# Side-chain chemistry at an antibody interface with a bacterial Dabb protein

The target is a bacterial protein of the Dabb family, and the binder is an antibody Fv. The site combines two helical stretches with a nearby loop and parts of the strands. Every structure and outcome described here is computed, and none has been confirmed by experiment.

Target sequence: MVYHIVMWNFLDSMTEEEKKSAGSRIKEELMAVKEQVKGAISIEVILSPLSSSNMEMALMSSFENEKALKQYQEHPAHLKAADYIRKVTCSRACMDYEI

Starting design: VH: QVQLVESGGGLVQPGGSLRLSCAASGFTIRNSEISWVRQAPGKGLEWVSAISEYTGLEYYADSVKGRFTISRDNSKNTLYLQMNSLRAEDTAVYYCARDNIDNGRREPFAVWGQGTLVTVSS VL: QSALTQPASVSGSPGQSITISCTGTSSEVGGFLGISWYQQHPGKAPKLMIYGNSKRPSGVSNRFSGSKSGNTASLTISGLQAGDEADYYCSSLHLVSDVIVFGTGTKVEIK

Co-folded model of the target and the binder:
């Protein structure tokens, strides 16, 4: 099983209301991609981090194997969502691992 | 020094074609968000097209969809705009412009080229 | 393609403050990149003056300030100088279509 974890901060020019709205759109779009990708096991978008966090949004996801992760990342709906995320976020960190 | 230089403009008849080039220096085009923006003589700015540096998806203004194609050549560090089926209303100075993305900031169209003039004369 | 509405011109005397408005629909003004402002002198490429509604790029004078309230963004130029005579454009990312929208442009005149 392959795990895909990504964390972001929103742009520092965004208000809290703008961050909430952008986060909700991102969650909706990423969750919709799951329904279209074979081998996507779990996808969860975290929008309410605890105060000890230095990151504002996270994707917590799992896939059957690396091939399924690649199909998810290359899916047209994911590419569209990734472009939006890129426009409203900064500081991207990613960890992929297998268990 | 970050720089963008447009070329390929000129006089063309309606229905004709031109290819514009945007040569980049001081940064890698592969890692950058760059748009084509045009300005008709005596008029305002109009966004035309962009290609995502991350996904490679192509975005177009409705006024140019189906007629213009954006592309890039990473080996030449150059962005292109192929313009087909040109119309009088496409007459404009064409700029390329790059976003700056740094340290949690996104500065839209922070770097501009000098522009290249396209004249579509009937 | 829609455009954000700006006054055609605004004028002021040297040393005064002026404000340029930029108005649109909630989809046009509410984009999460915020409103950007560009200064363009005749025959020159535009220059980014304000981004994210109110942020200044490095090297832009603090005489330039931006704000947004409701569906109207504003650029204020304080201590007006001859070099401020130019065209000014606002811009945003459209919430729904994800295309860039520019304002109609404002000529600033020093009298």
């Amino acid at each position: 099983m392959v795990y895909h974890i990504v964390m972001w901060n929103f742009l520092d020019s965004m208000t809290e209301e703008e961050k909430k709205s952008a986060g909700s759109r991102i969650k909706e779009e990423l969750m919709a991609v799951k329904e279209q990708v074979k081998g996507a096991i779990s996808i969860e978008v975290i929008l309410s981090p605890l105060s000890s966090s230095n990151m504002e949004m996270a994707l917590m996801s799992s896939f059957e194997n690396e091939k399924a992760l690649k199909q998810y990342q290359e899916h047209p709906a994911h590419l569209k969502a990734a472009d939006y995320i890129r426009k409203v976020t900064c500081s991207r960190a990613c960890m992929d691992y297998e268990i | 020094q970050v720089q963008l230089v447009e070329s390929g403009g000129g006089l063309v008849q309606p229905g004709g074609s031109l290819r514009l080039s945007c040569a980049a220096s001081g940064f890698t085009i592969r890692n950058s968000e760059i748009s084509w923006v045009r300005q008709a003589p005596g008029k305002g700015l109009e966004w035309v097209s962009a290609i995502s540096e991350y996904t490679g998806l192509e975005y177009y203004a409705d006024s140019v969809k189906g007629r213009f194609t954006i592309s890039r050549d990473n080996s030449k560090n150059t962005l292109y705009l192929q313009m087909n089926s040109l119309r009088a209303e496409d007459t404009a100075v064409y700029y390329c412009a790059r976003d700056n993305i740094d340290n949690g900031r996104r500065e839209p169209f922070a770097v501009w080229g000098q522009g290249t003039l396209v004249t579509v004369s009937s | 393609q829609s455009a954000l509405t700006q006054p055609a011109s605004v004028s002021g005397s040297p040393g005064q403050s002026i404000t340029i408005s930029c108005t649109g629909t909630s989809s046009e003004v509410g984009g999460f990149l915020g409103i950007s402002w560009y200064q363009q002198h005749p025959g020159k490429a535009p220059k980014l003056m304000i981004y994210g509604n109110s942020k200044r790029p490095s090297g832009v004078s603090n005489r330039f300030s931006g704000s947004k309230s409701g569906n109207t963004a504003s650029l204020t130029i304080s201590g007006l100088q001859a070099g401020d005579e130019a065209d000014y454009y606002c811009s945003s990312l459209h919430l729904v279509s994800d295309v860039i929208v520019f304002g109609t442009g404002t000529k600033v005149e020093i009298k």

Numbering runs sequentially along each chain, without an antibody numbering scheme. On the target, one helical stretch carries Glu18 and Arg25, and the other runs from Leu79 to Val88. The loop spans Leu11 to Met14, while Phe10, Cys90 and Arg92 lie in strands. Each variant is compared with the baseline, the best design up to that point. The starting design has no reliably predicted binding position.

## The antibody loops around target Lys80 and Lys87

Heavy-chain Arg106Gln/light-chain Ile100Tyr ranks better than the start and becomes the baseline. The Fv now has a defined placement, with Gln106 in CDR-H3 and Tyr100 in CDR-L3 both grazing target Lys87. Removing a positive charge near a lysine could be favorable, but such faint contacts explain little, and neither change is tested alone.

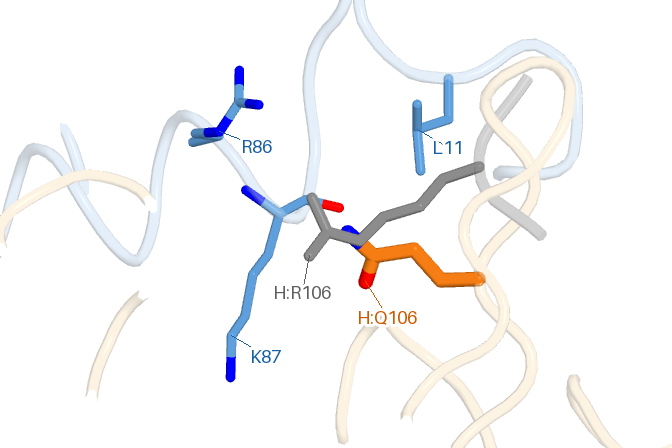
Heavy-chain Arg106Gln near target Leu11, Arg86 and Lys87, with the old side chain gray, the new one orange and target residues blue. In every panel, a dashed line is a polar contact in that particular model; the description keeps to bonds found in a majority of the models.

Heavy-chain Leu57Val, in CDR-H2, ranks far worse. The leucine rests against target Leu79 and Lys80, whereas with valine the complex cannot be placed reliably. Valine is shorter and branches next to the backbone, so it may fail to reach the helix or may disturb the loop.

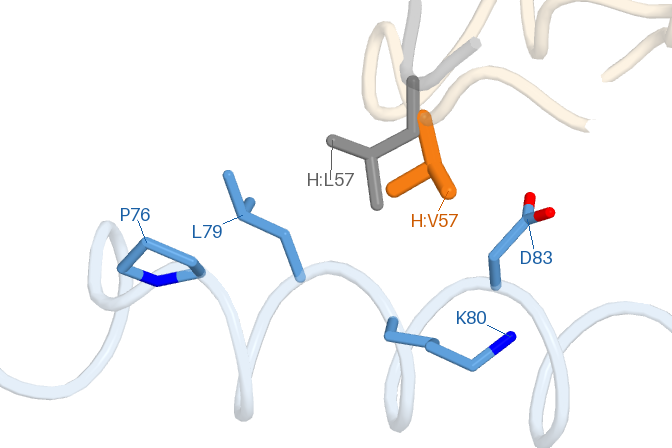
Heavy-chain Leu57Val beside target Pro76, Leu79, Lys80 and Asp83.

Heavy-chain Gln106Arg/light-chain Gly30Ser is expected to help, and both changes are carried forward. The restored arginine lies against target Leu11 and Lys87, where glutamine only brushed the lysine. Position 30, in CDR-L1, makes no lasting contact as either residue. Elsewhere, light-chain Lys55 settles against target Ser13, and framework Lys68 of the same chain forms a salt bridge with target Glu18. The gain may come from this broader engagement, though it cannot be assigned to either change.

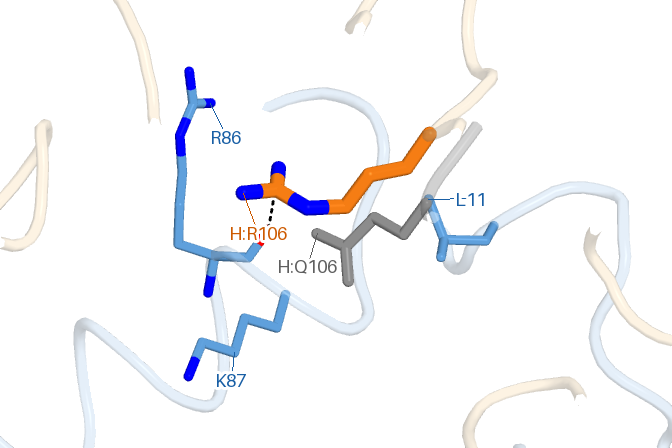
Heavy-chain Gln106Arg with target Leu11, Arg86 and Lys87.

The light-chain pair Leu33Tyr/Asp98Glu ranks worse. In CDR-L1, Tyr33 keeps leucine's contact with target Lys87 but loses Val88. In CDR-L3, Glu98 retains the salt bridge to target Arg25 and exchanges a backbone hydrogen bond to Lys87 for another salt bridge. Meanwhile, heavy-chain Tyr59 loses its packing against target Lys80 and Asp83, and heavy-chain Arg106 leaves Leu11. The larger side chains may shift the Fv at a cost that the added charge pair cannot repay.

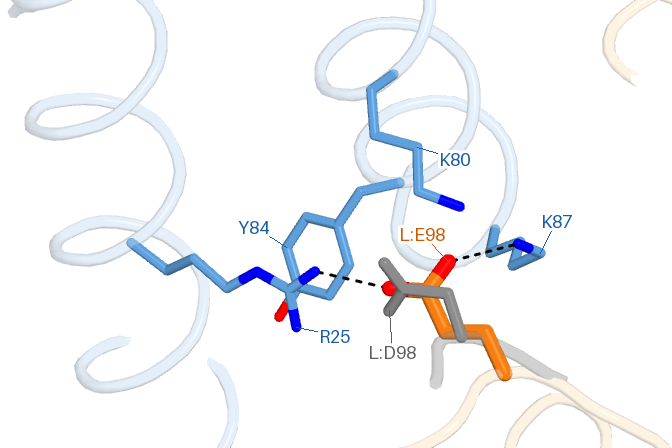
Light-chain Asp98Glu among target Arg25, Lys80, Tyr84 and Lys87.

Heavy-chain Arg106Gln/light-chain Leu33Val makes no appreciable difference, so the baseline stands. Gln106 keeps target Leu11 but loses Lys87, and Val33 gives up Lys87 and Val88 for glancing contact with Leu11 and Ser13. Light-chain Lys55 moves from target Ser13 into a salt bridge with Asp12, which may offset the lost packing. Arginine at heavy-chain 106 therefore appears dispensable, at least in this combination.

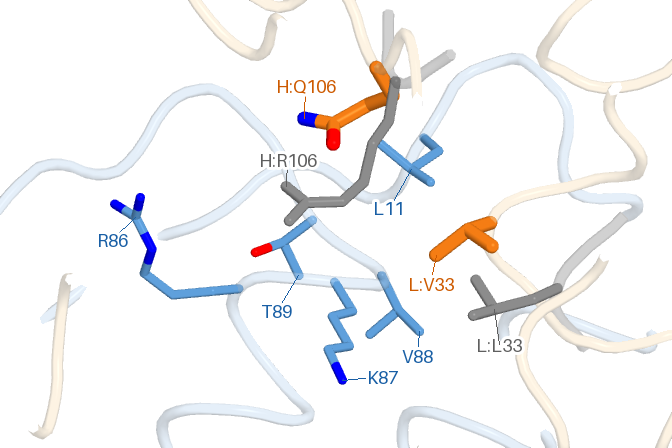
Heavy-chain Arg106Gln/light-chain Leu33Val with target Leu11, Arg86, Lys87, Val88 and Thr89.

Heavy-chain Leu57Val, repeated on the present baseline, is expected to hurt severely. Leucine's contacts with target Leu79 and Lys80 again give way to an uncertain placement of the whole Fv. The improvement made since the first attempt does not make valine acceptable.

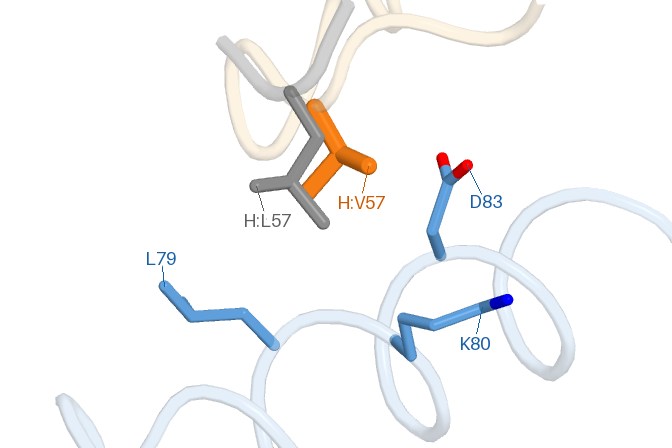
Heavy-chain Leu57Val next to target Leu79, Lys80 and Asp83.

## The edges of the site at target Asp12, Ser13 and Arg25

With heavy-chain Gly104Asn, in CDR-H3, the ranking is essentially unchanged, and glycine stays. Glycine skims target Leu11, Asp12 and Cys90, while asparagine skims Asp12, Cys90 and Ser91. Heavy-chain Tyr59 also loses contact with target Lys80. There seems to be room for the amide, but it finds no firm partner.

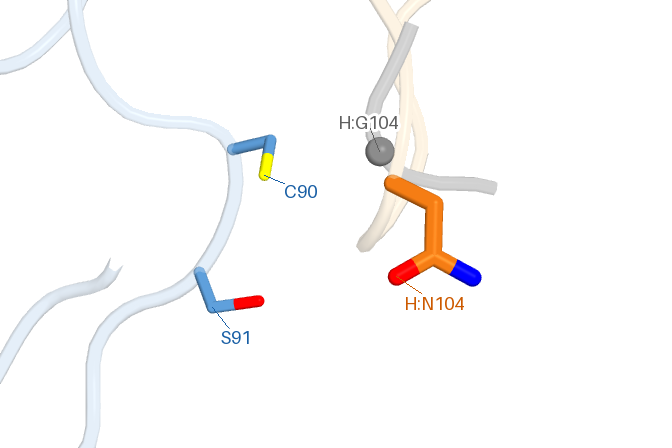
Heavy-chain Gly104Asn beside target Cys90 and Ser91.

Light-chain Leu95Ser, in CDR-L3, ranks worse. A marginal contact with target Arg25 becomes a backbone hydrogen bond, and light-chain Phe32 gains contact with target Met14. These gains do not explain the decline. One possibility is that leucine's bulk supports the shape of the loop.

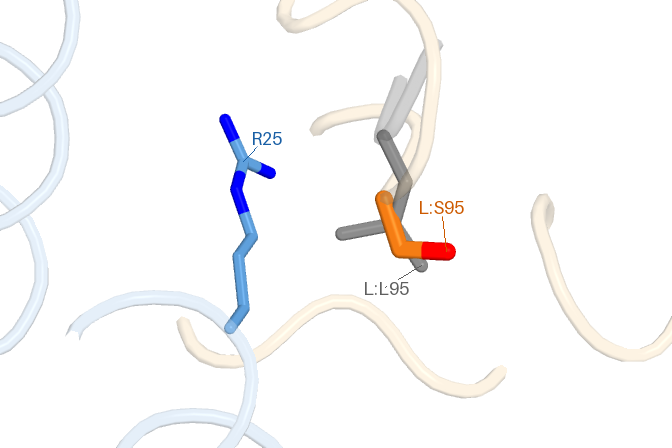
Light-chain Leu95Ser with target Arg25.

Heavy-chain Arg105Asp is expected to help and joins the baseline. This CDR-H3 arginine has no stable partner on the target, whereas aspartate hydrogen-bonds to both the backbone and the side chain of Ser13. A short carboxylate suits an exposed backbone amide and a serine hydroxyl, which plausibly accounts for the gain. Light-chain Leu33 also comes to rest on target Met14 and Glu18, although heavy-chain Tyr59 leaves Lys80 and light-chain Lys55 leaves Ser13.

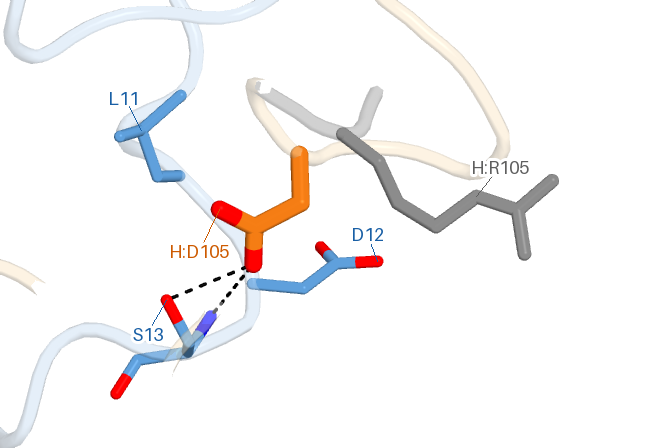
Heavy-chain Arg105Asp at the target loop of Leu11, Asp12 and Ser13.

## CDR-H2 and the helix bearing target Asp83

The heavy-chain pair Ser52Asp/Leu57Met ranks far worse. In the baseline, Ser52 hydrogen-bonds to target Asp83 and Leu57 covers Leu79 and Lys80, but the variant has no dependable placement. Replacing a hydroxyl donor with a carboxylate facing another carboxylate is a likely cause, though the methionine may contribute.

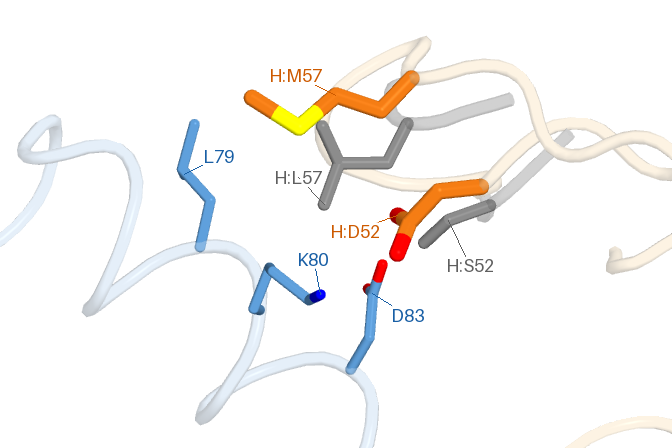
Heavy-chain Ser52Asp/Leu57Met, laid onto the earlier design's pose, with target Leu79, Lys80 and Asp83.

Heavy-chain Leu57Arg/light-chain Gly52Pro is expected to hurt badly. Locally, both changes look reasonable: Arg57 preserves the packing on target Leu79 and Lys80 and adds a salt bridge to Asp83, while Pro52, in CDR-L2, turns a slight contact with target Ser13 into a backbone hydrogen bond. However, heavy-chain Asp105 now sits close to the like-charged target Asp12, and light-chain Leu33 loses Met14. Proline's rigid backbone may distort this end of the interface, but its effect cannot be separated from the arginine's.

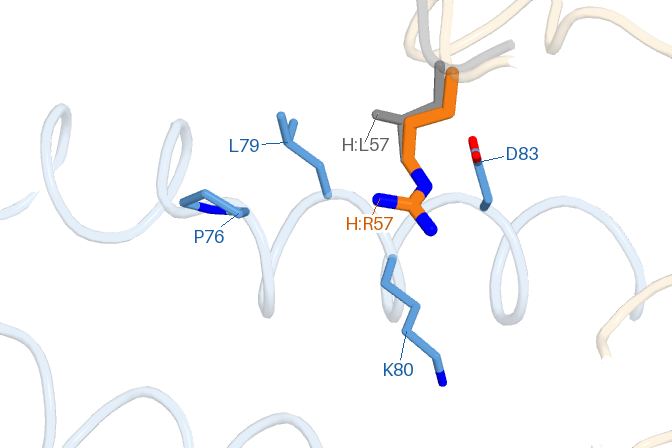
Heavy-chain Leu57Arg with target Pro76, Leu79, Lys80 and Asp83.

Heavy-chain Leu57Asn ranks level with the baseline, which keeps its leucine. Asparagine trades the packing on target Leu79 and Lys80 for a hydrogen bond to Asp83, and light-chain Asp98 gains a salt bridge to Lys80. Position 57 thus need not be hydrophobic. Asparagine shares leucine's branching pattern and can bond to the helix, either of which might explain why it is tolerated where valine is not.

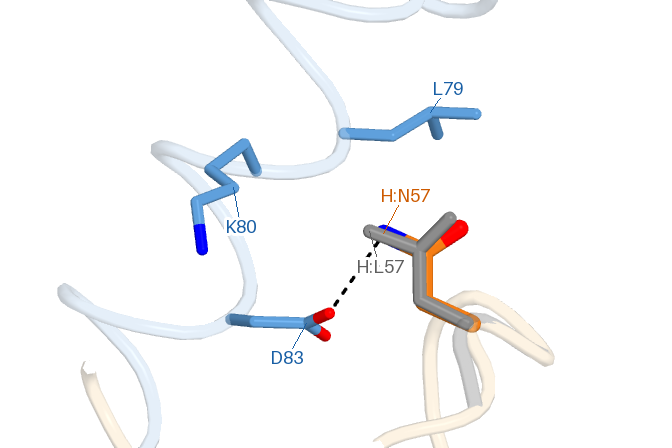
Heavy-chain Leu57Asn facing target Leu79, Lys80 and Asp83.

Heavy-chain Ser52His ranks far worse. Serine's hydrogen bond to target Asp83 disappears along with any reliable placement of the Fv. Histidine can also donate a hydrogen bond, so the difficulty is probably size or geometry. Together with the aspartate variant, this suggests a tight space suited to a small hydroxyl.

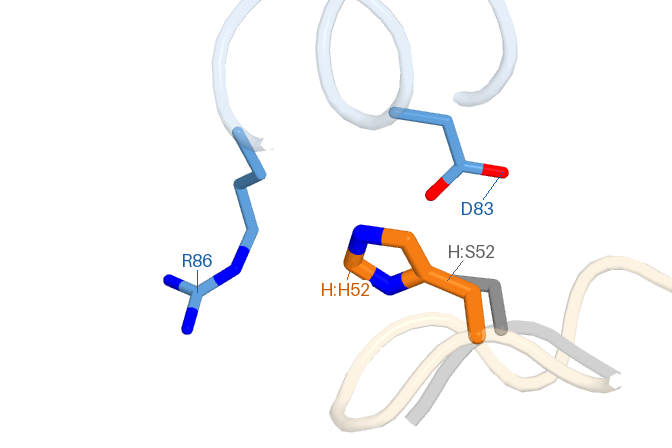
Heavy-chain Ser52His, laid onto the earlier design's pose, with target Asp83 and Arg86.

## CDR-H3 between the target loop and Arg86

Heavy-chain Asn103Leu/light-chain Gly52Ile is expected to hurt greatly. Leu103 loses asparagine's faint contact with target Asp12, while Ile52 presses against Ser13, which glycine only grazed. Light-chain Phe32 gains target Tyr84 and Val88, but heavy-chain Asp105 loses its bond to the Ser13 backbone, and light-chain Leu33 leaves Met14 and Glu18. Added bulk at light-chain 52 may crowd the target loop, which would also fit the proline variant, but neither replacement is tested alone.

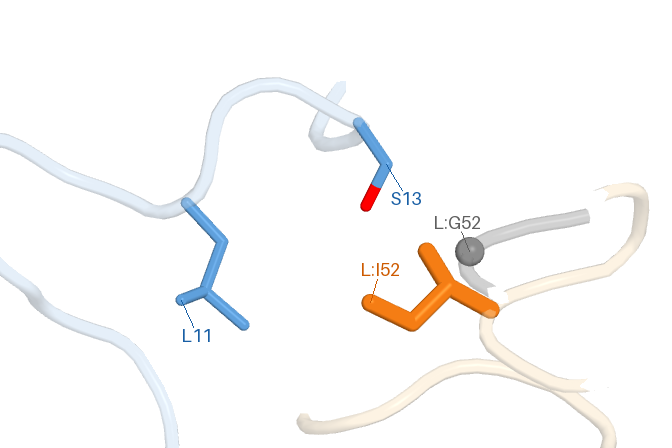
Light-chain Gly52Ile beside target Leu11 and Ser13.

On its own, heavy-chain Asn103Trp ranks worse. Tryptophan, like asparagine, makes only fleeting contact with target Asp12. Light-chain Asp98 gains a salt bridge to target Lys80, but light-chain Leu33 again loses Met14 and Glu18. That loss accompanies both hydrophobic replacements at position 103, suggesting that asparagine helps indirectly, perhaps by shaping CDR-H3.

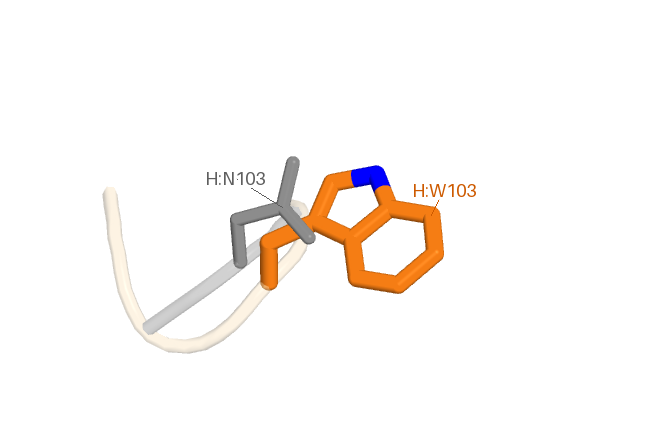
Heavy-chain Asn103Trp, with no target residue close enough to be drawn.

Heavy-chain Ile101Arg ranks better and is kept. Isoleucine makes no persistent contact with the target, whereas arginine lies along Arg86 and hydrogen-bonds to the backbone of Arg86 and Thr89. Light-chain Lys55 also regains target Ser13. Carbonyls near the end of a helix are good acceptors for a guanidinium group, and these bonds appear to outweigh the closeness of two positive charges.

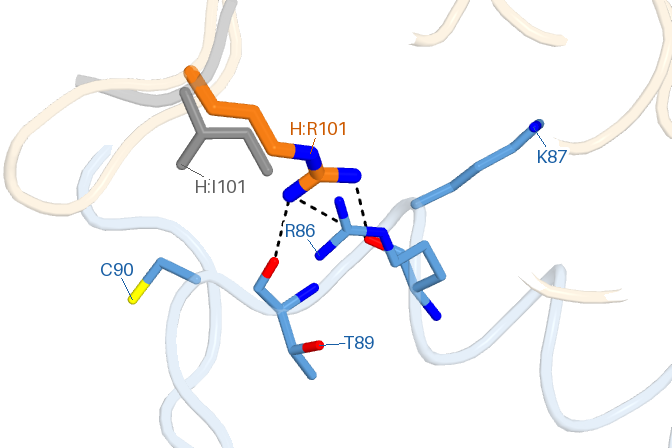
Heavy-chain Ile101Arg with target Arg86, Lys87, Thr89 and Cys90.

## The assembled interface

This last variant is the best overall. It ranks far better than the start and has a confidently predicted interface. It carries heavy-chain Ile101Arg/Arg105Asp and light-chain Gly30Ser/Ile100Tyr, with heavy-chain 106 back at its original arginine.

Final design: VH: QVQLVESGGGLVQPGGSLRLSCAASGFTIRNSEISWVRQAPGKGLEWVSAISEYTGLEYYADSVKGRFTISRDNSKNTLYLQMNSLRAEDTAVYYCARDNRDNGDREPFAVWGQGTLVTVSS VL: QSALTQPASVSGSPGQSITISCTGTSSEVSGFLGISWYQQHPGKAPKLMIYGNSKRPSGVSNRFSGSKSGNTASLTISGLQAGDEADYYCSSLHLVSDVYVFGTGTKVEIK

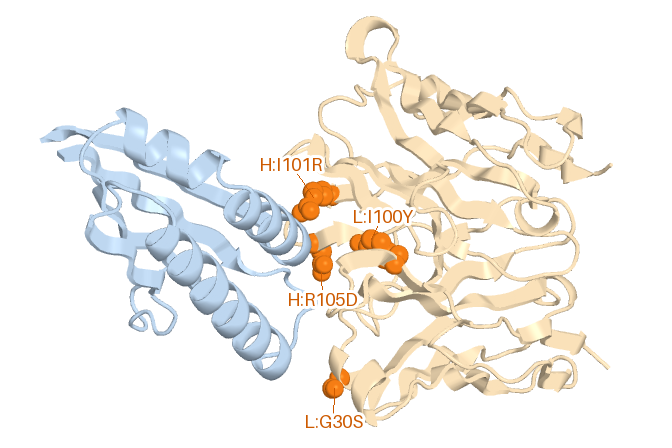
The whole final complex, with the target pale blue, the binder pale orange and side chains that differ from the start as orange spheres.

## What the target asks of a binder

The predictions favor a CDR-H2 that surrounds target Asp83 with hydroxyl donors, here heavy-chain Ser52, Thr55 and Tyr59. Heavy-chain 52 is best left as serine, while 57 accepts leucine for packing or asparagine for hydrogen bonding. Heavy-chain Glu53 pairs with target Arg86, and Tyr54 lies against Ala82 and Arg86 while bonding to Arg92, although neither antibody residue is varied.

In CDR-H3, the clearest predicted gains come from giving idle positions a polar group that reaches the target backbone: arginine at 101 for Arg86 and Thr89, and aspartate at 105 for Ser13. Heavy-chain Gly104 adds a backbone bond to target Asp12, and Arg106 covers Leu11 and Lys87.

On the light chain, the favored design sets Asp98 against target Arg25 and Lys80, and Lys68 against Glu18. Leucines at 33, 93 and 95 meet target Glu18, Lys87 and Arg25, respectively.

The predictions argue against valine at heavy-chain 57, histidine at heavy-chain 52, large hydrophobic residues at heavy-chain 103 and serine at light-chain 95. Paired changes also cast doubt on an acid at heavy-chain 52, on replacing light-chain Gly52, and on enlarging light-chain 33 and 98 together. A new salt bridge or hydrogen bond is expected to help only if the rest of the interface stays well seated.